# A nanobody against a PadR-family regulator

Our starting design is a 121-residue nanobody, and its target is a PadR N-terminal domain-containing transcription regulator from Veillonellaceae.

Starting design: EVQLVESGGGVVQPGGSLRLSCAASGFSISNYFLYWYRQAAGIERELIARIFTNGNADYVDSVKGRFTISRDNSENTMYLQMNSLRAEDTGLYYCAAFNPLEIQNLDNDYWGQGTLVTVSS

Target: MDELVTKNQWKRLLTATFILELLLESDSYGNKLEKDIHARTKKIYKPNPNELYPVLRLMEERGFVKSQWDSPDKRSKRIYQIMDTGREAYPYMKDKVLEWVERFEKFITAVRDAFSK

Predicted structure:
Amino acid sequence: MDELVTKNQWKRLLTATFILELLLESDSYGNKLEKDIHARTKKIYKPNPNELYPVLRLMEERGFVKSQWDSPDKRSKRIYQIMDTGREAYPYMKDKVLEWVERFEKFITAVRDAFSK
Amino acid sequence: EVQLVESGGGVVQPGGSLRLSCAASGFSISNYFLYWYRQAAGIERELIARIFTNGNADYVDSVKGRFTISRDNSENTMYLQMNSLRAEDTGLYYCAAFNPLEIQNLDNDYWGQGTLVTVSS
């Protein structure tokens, strides 16, 4: 666990990876991304706005996504679109997520075994 | 040891020019996205220019057409050419580097210590 990401890093990695996965499928906006992550995880995980929007801002600042208002006059939805850099990063991010999941599974198994007798 | 060192800051009259340098050591910039930020007193640090690994660059509107970011991978150095300087360009200028293959740490970049630019009226 000492070599694993912190709780904040894990949430950011997971959220950013889902954002890229969803934006590979179609352009989207923050509220829809929240709902789609929730549905994609069978309603187990839903990033709150205080987690989601800072990740989106950082991803845009780094150049993985870009955004614009759906209308300059109304500003009703901020539409996010994946950039080529985000497309290139997604496979590595997904592999990293799966690597951490495997480590968590091994840890959970070891703890269960230690306490089941 | 990884290090970014800015240079080229100074005092300049409005309308003048400066060229900032960001020299990297301990890593090769060729695989890194590179950024210039500036921070005026009492204001949050803002991204003003970035250059990707393929050499494509973009800018915030307030500097577009006046500032040019460039990279020289053979000298392991990034540059910011600042023309037509204005009083509002006064601030500390920081360079930063981000490895796009280490995206799990979105806010864990390498940073310089900053170089001061003062545009005197």

Every structure and outcome here is computed, and none was measured at the bench. Numbering runs sequentially along each chain rather than following an antibody scheme.

The nanobody sits where a target helix ends in Glu60, Glu61 and Arg62 and turns into a loop at Gly63 and Phe64. Its binding loops CDR1 and CDR2 meet this corner, as does framework Tyr37, while CDR3 also reaches the target's Gln9, Arg12, Tyr92 and Met93. Each mutation is made in the binder's running best and compared with it.

## The helix end and the patch around Phe64

Let's begin with R50D. Arg50 hydrogen-bonds to the backbone of the target's Glu60 and Glu61. In the prediction, this mutation seems very unfavorable to binding. No reliable pose emerges, plausibly because aspartate cannot donate those bonds and brings negative charge toward two glutamates.

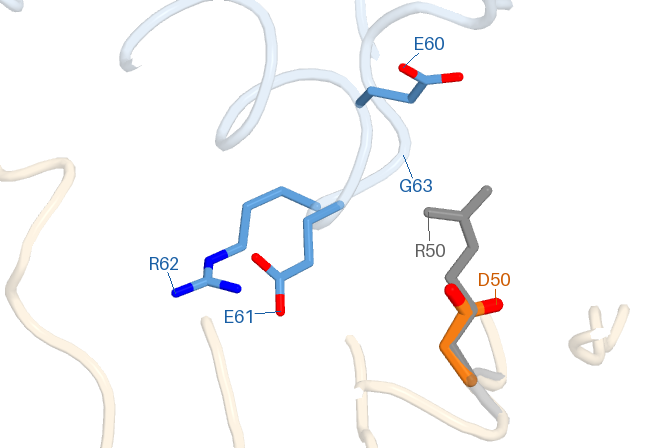
R50D laid onto the earlier pose, with the old side chain gray, the new one orange, and target residues Glu60 to Gly63 blue. The close-ups each come from a single predicted structure, whose polar contacts are dashed; the description keeps to bonds found in a majority of the models.

P100L replaces a CDR3 proline resting on the target's Phe64. Predicted binding is far down against the running best. The binder cannot be placed with confidence, and perhaps the loop needs proline's rigidity.

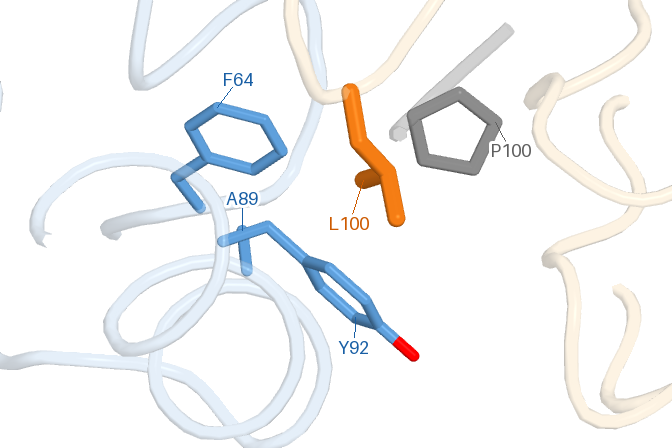
P100L beside the target's Phe64, Ala89 and Tyr92.

Binder Ile103 lies against the target's Phe64 and Met93. Once I103Y is made, the modelled interaction is undermined. The pose is uncertain, but tyrosine's hydroxyl may sit poorly in this greasy patch.

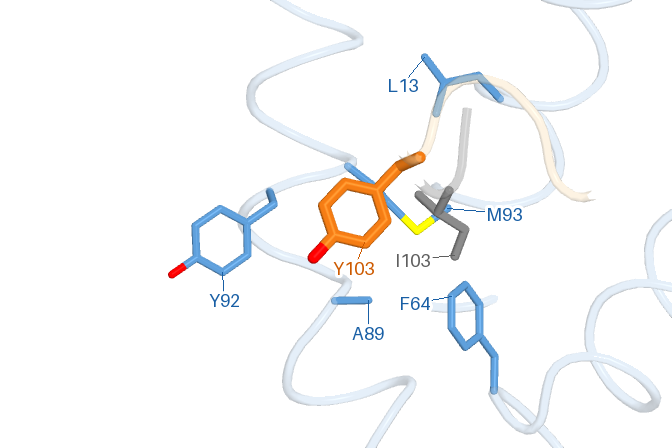
I103Y among the target's Leu13, Phe64, Tyr92 and Met93.

F98I removes a ring that touches the target's Arg62 and Phe64. We drop this mutant, which is predicted to bind far worse. It finds no convincing placement, possibly because a branched side chain cannot supply the ring's flat face.

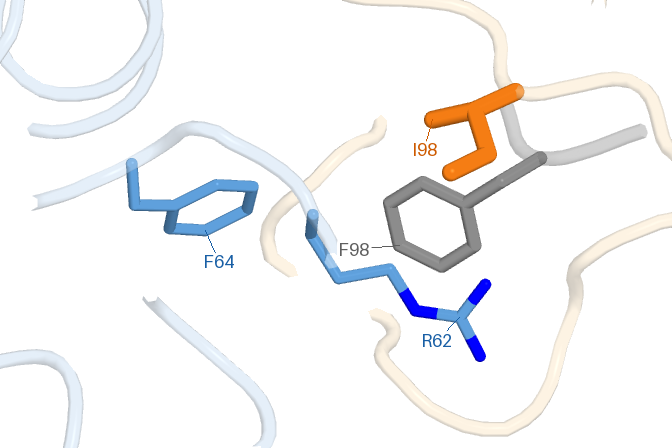
F98I with the target's Arg62 and Phe64.

Back to binder Ile103 and its target partners, Phe64 and Met93. With I103F, the binder is predicted to hold about as tightly, so isoleucine stays. In a different pose, Phe103 touches the target's Arg12, Leu13, Ala16, Leu58, Met59, Phe64 and Met93, and its backbone hydrogen-bonds to Arg12. A ring is evidently tolerated, but more contacts need not mean a better design.

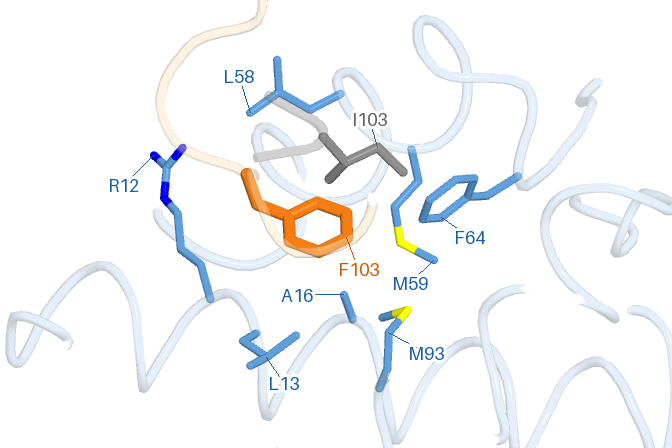
I103F, with the old binder laid onto the new pose, near target residues including Arg12, Phe64 and Met93.

P100V returns to the proline on the target's Phe64. Placed in the running best, it is computed to be unfavorable to binding. Again there is no dependable pose. Valine costs less than leucine, but both results suggest that proline shapes the loop.

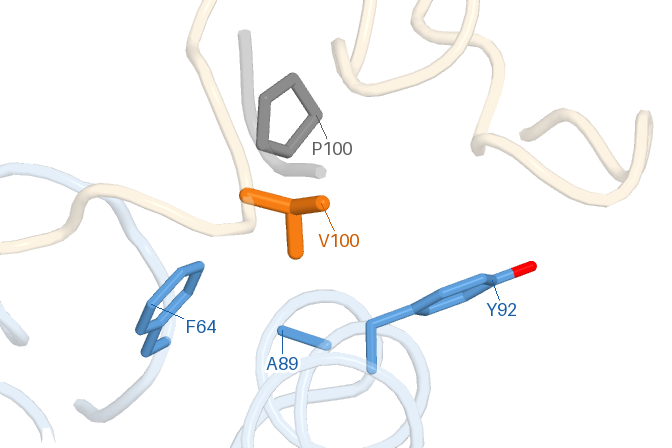
P100V beside the target's Phe64, Ala89 and Tyr92.

## CDR3 along the helices

N105D changes an asparagine that hydrogen-bonds to the target's Gln9. Predicted binding goes up, and this becomes the running best. Asp105 keeps the bond and also packs against Gln9, perhaps because a carboxylate is a stronger acceptor. Elsewhere, binder Leu106 gains the target's Ala16 and binder Asn108 bonds to its Arg62, while binder Phe33, Pro100 and Leu106 leave its Phe64.

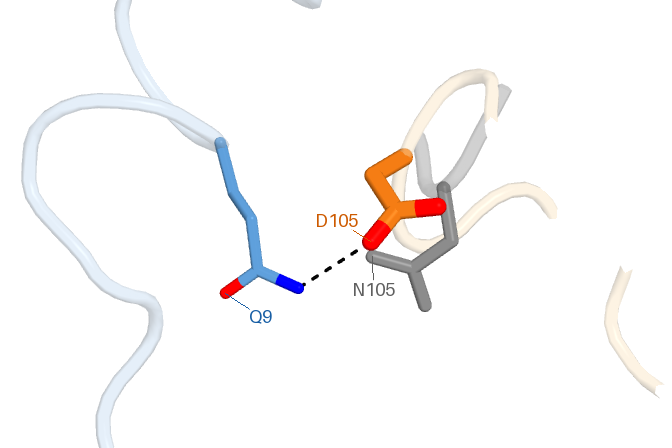
N105D with the target's Gln9.

Binder Leu106 now touches the target's Ala16 and Leu58, and its backbone bonds to target Arg62. The L106F mutant brings no predicted gain or loss, so we retain leucine. The ring keeps those contacts and adds packing on the target's Met59, Arg62, Phe64 and Met93. Leucine may already fill this site well enough.

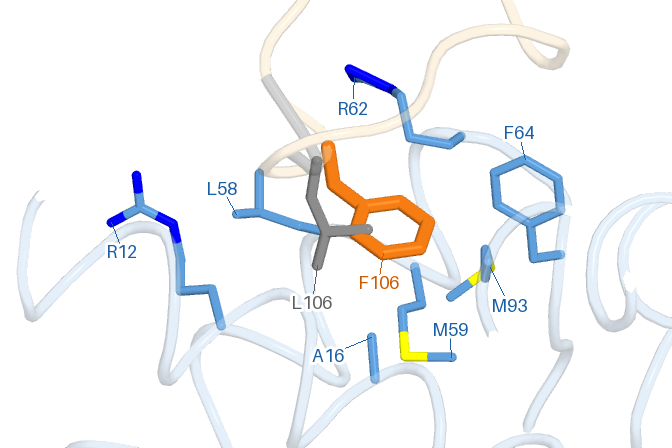
L106F among target residues including Ala16, Leu58, Arg62 and Phe64.

Binder Leu101 leans on the target's Tyr92. With L101R, the binder is expected to hold far more tightly, and we carry the mutation forward. Arg101 still just packs on Tyr92, so the contacts don't explain the gain. Its positive charge might suit the aromatic ring or the target's nearby Glu88.

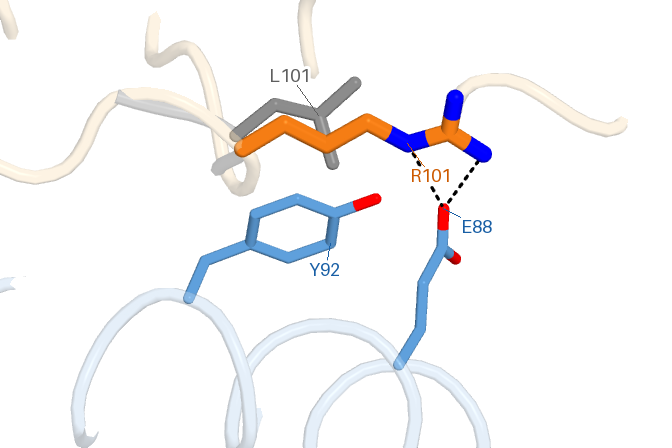
L101R with the target's Glu88 and Tyr92.

N108L replaces the asparagine bonded to the target's Arg62. It seems inconsequential for predicted binding and is not kept. Leu108 packs on Arg62 instead, and binder Tyr35 loses a bond there. New packing, including binder Ile103 on target Ala89, may offset the losses.

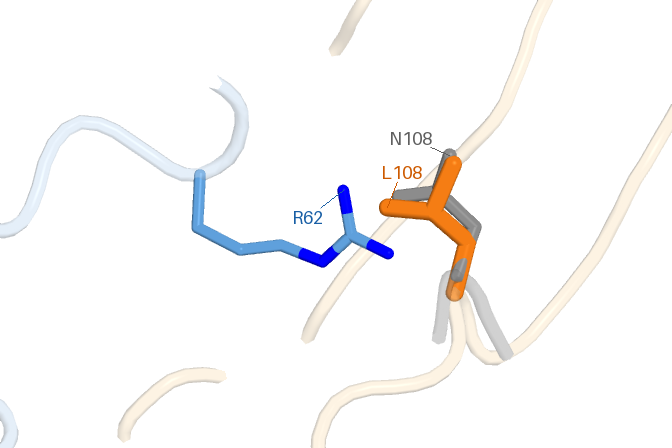
N108L with the target's Arg62.

Binder Gln104 hydrogen-bonds to the target's Lys96 and, through its own backbone, to target Gln9. Put Q104V on the binder, and predicted binding falls sharply. Valine only grazes the target's Gln9 and Trp100. Losing both bonds probably outweighs a salt bridge gained between binder Asp109 and target Arg62.

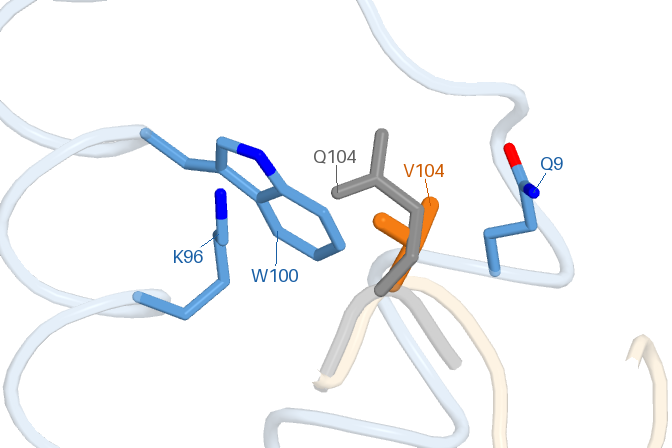
Q104V with the target's Gln9, Lys96 and Trp100.

## From Glu60 to Gly63

Binder Tyr35 packs on the target's Arg62 and bonds to both its backbone and its side chain. Once Y35E is made, the computed interaction is badly undermined. Glu35 does form a salt bridge with Arg62, but binder Tyr37 and Leu47 lose the target's Glu61. One charge pair apparently cannot replace that network.

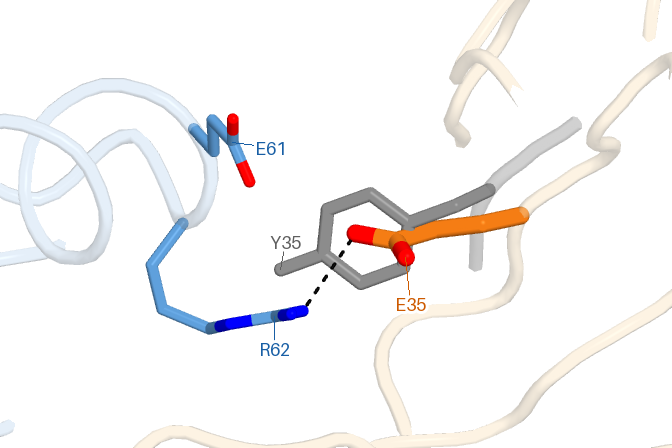
Y35E with the target's Glu61 and Arg62.

F52L changes a CDR2 ring lying on the target's Gly63 and Thr85. This mutant is predicted to bind worse, so we drop it. Leu52 keeps only Thr85, although binder Arg50 picks up Gly63. A flat ring probably covers the glycine's backbone better.

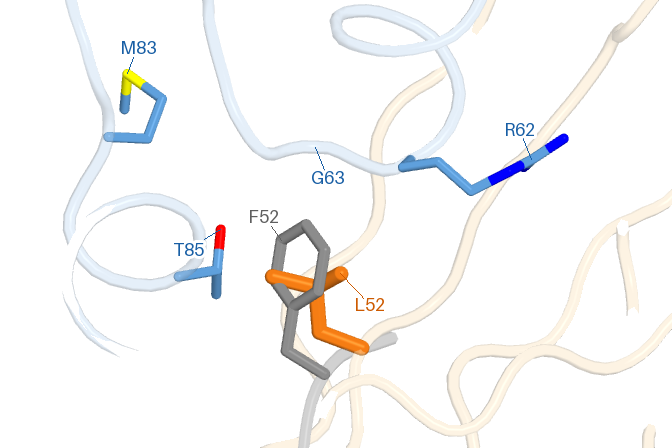
F52L near the target's Arg62, Gly63, Met83 and Thr85.

Consider binder Arg50 again, bonded to the backbone of the target's Glu60 and Glu61. With R50K, the modelled binder holds about as tightly, and arginine stays. Lysine makes the same bonds, suggesting that either long, positive donor will serve.

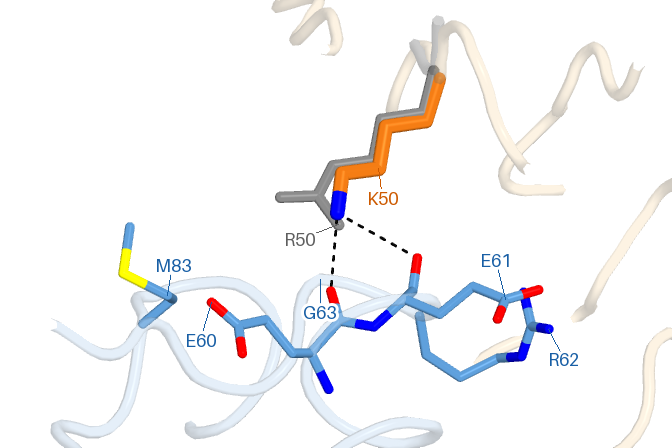
R50K with the target's Glu60 to Gly63 and Met83.

## The helix bearing Thr85 and Tyr92

R101Y replaces the arginine on the target's Tyr92. By prediction, it seems strongly unfavorable to binding. Tyr101 touches the target's Tyr92, Met93 and Lys96, while binder Tyr35 loses a bond to target Arg62. Both leucine and tyrosine trail arginine, so charge may matter more here than packing.

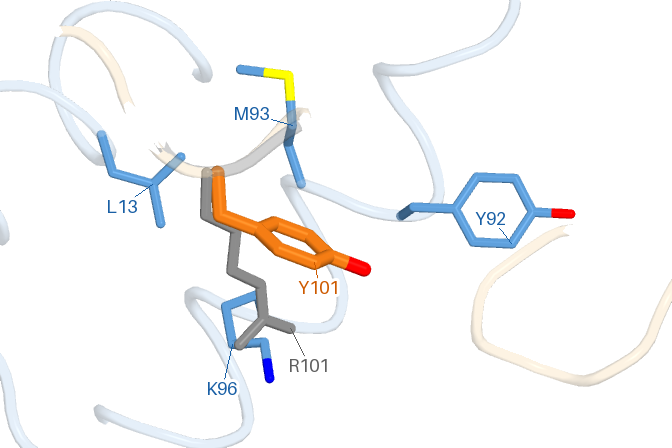
R101Y, with the old binder laid onto the new pose, near the target's Leu13, Tyr92, Met93 and Lys96.

F33W enlarges a CDR1 ring that currently touches only the target's Thr85. Predicted binding rises, giving a new running best. Trp33 spans the target's Arg62, Phe64, Thr85 and Ala89. Bridging the corner and this helix probably outweighs the bond that binder Tyr35 loses to Arg62.

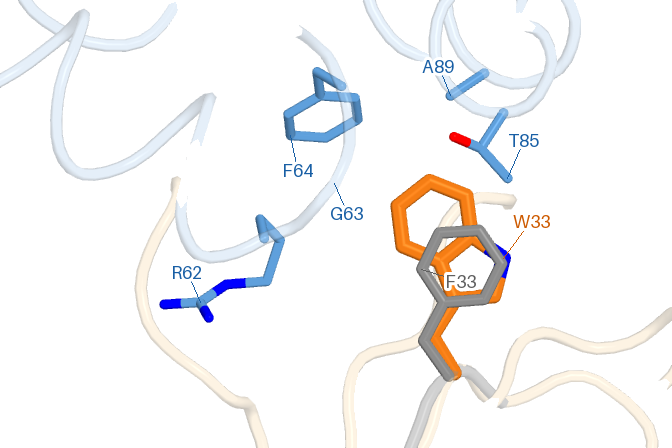
F33W with the target's Arg62, Phe64, Thr85 and Ala89.

Binder Arg50 still holds the backbone of the target's Glu60 and Glu61. Once R50Y is made, the predicted interaction is severely weakened. Tyr50 lies on the target's Asp84 and Thr85 instead, binder Trp33 leaves target Arg62 and Thr85, and binder Tyr35 loses its bond to the Arg62 backbone. Without a positive anchor, the interface seems to slip.

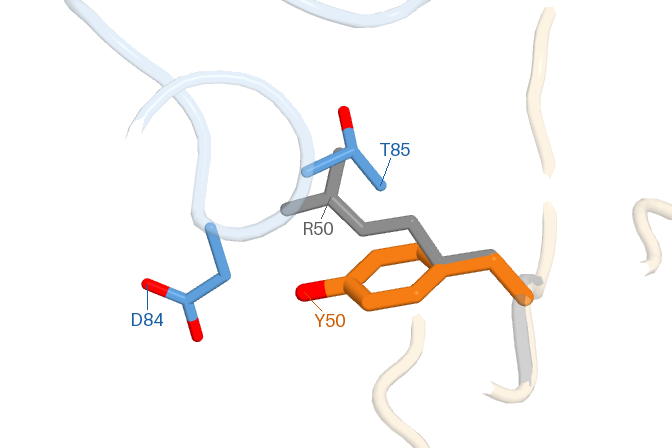
R50Y, with the old binder laid onto the new pose, beside the target's Asp84 and Thr85.

## The whole interface

The best design overall carries F33W, L101R and N105D. It is predicted to bind far better than the start, with a confidently modelled interface.

Final design: EVQLVESGGGVVQPGGSLRLSCAASGFSISNYWLYWYRQAAGIERELIARIFTNGNADYVDSVKGRFTISRDNSENTMYLQMNSLRAEDTGLYYCAAFNPREIQDLDNDYWGQGTLVTVSS

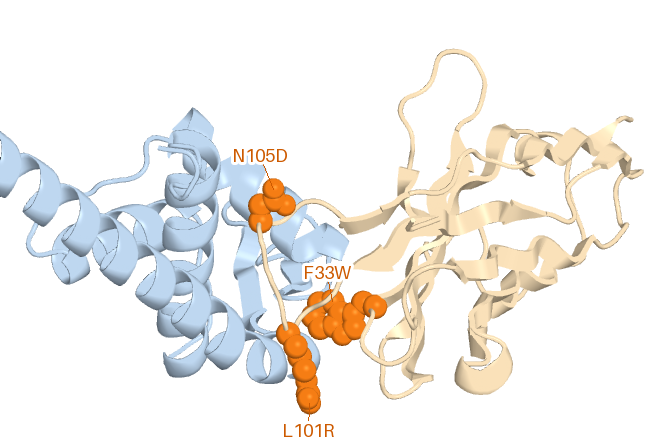
The final complex, with the target pale blue, the binder pale orange, and side chains that differ from the start as orange spheres.

So what does this target want? Around its helix end and loop, the predictions favor aromatic binder residues, namely Trp33, Tyr35, Phe52 and Phe98, together with arginine or lysine at 50 to hold the target's backbone.

Along CDR3, they favor proline at 100, arginine at 101, a hydrogen-bonding glutamine at 104 and aspartate at 105, although Asp105 shows no direct contact in the final model. Positions 103 and 106 accept their aliphatic residues or phenylalanine, and 108 accepts asparagine or leucine.

The predictions argue against aspartate or tyrosine at 50, tyrosine at 101 or 103, and aliphatic replacements at 52, 98, 100 or 104. They also warn against trading Tyr35 for a salt bridge, or judging a side chain simply by how much of the target it touches.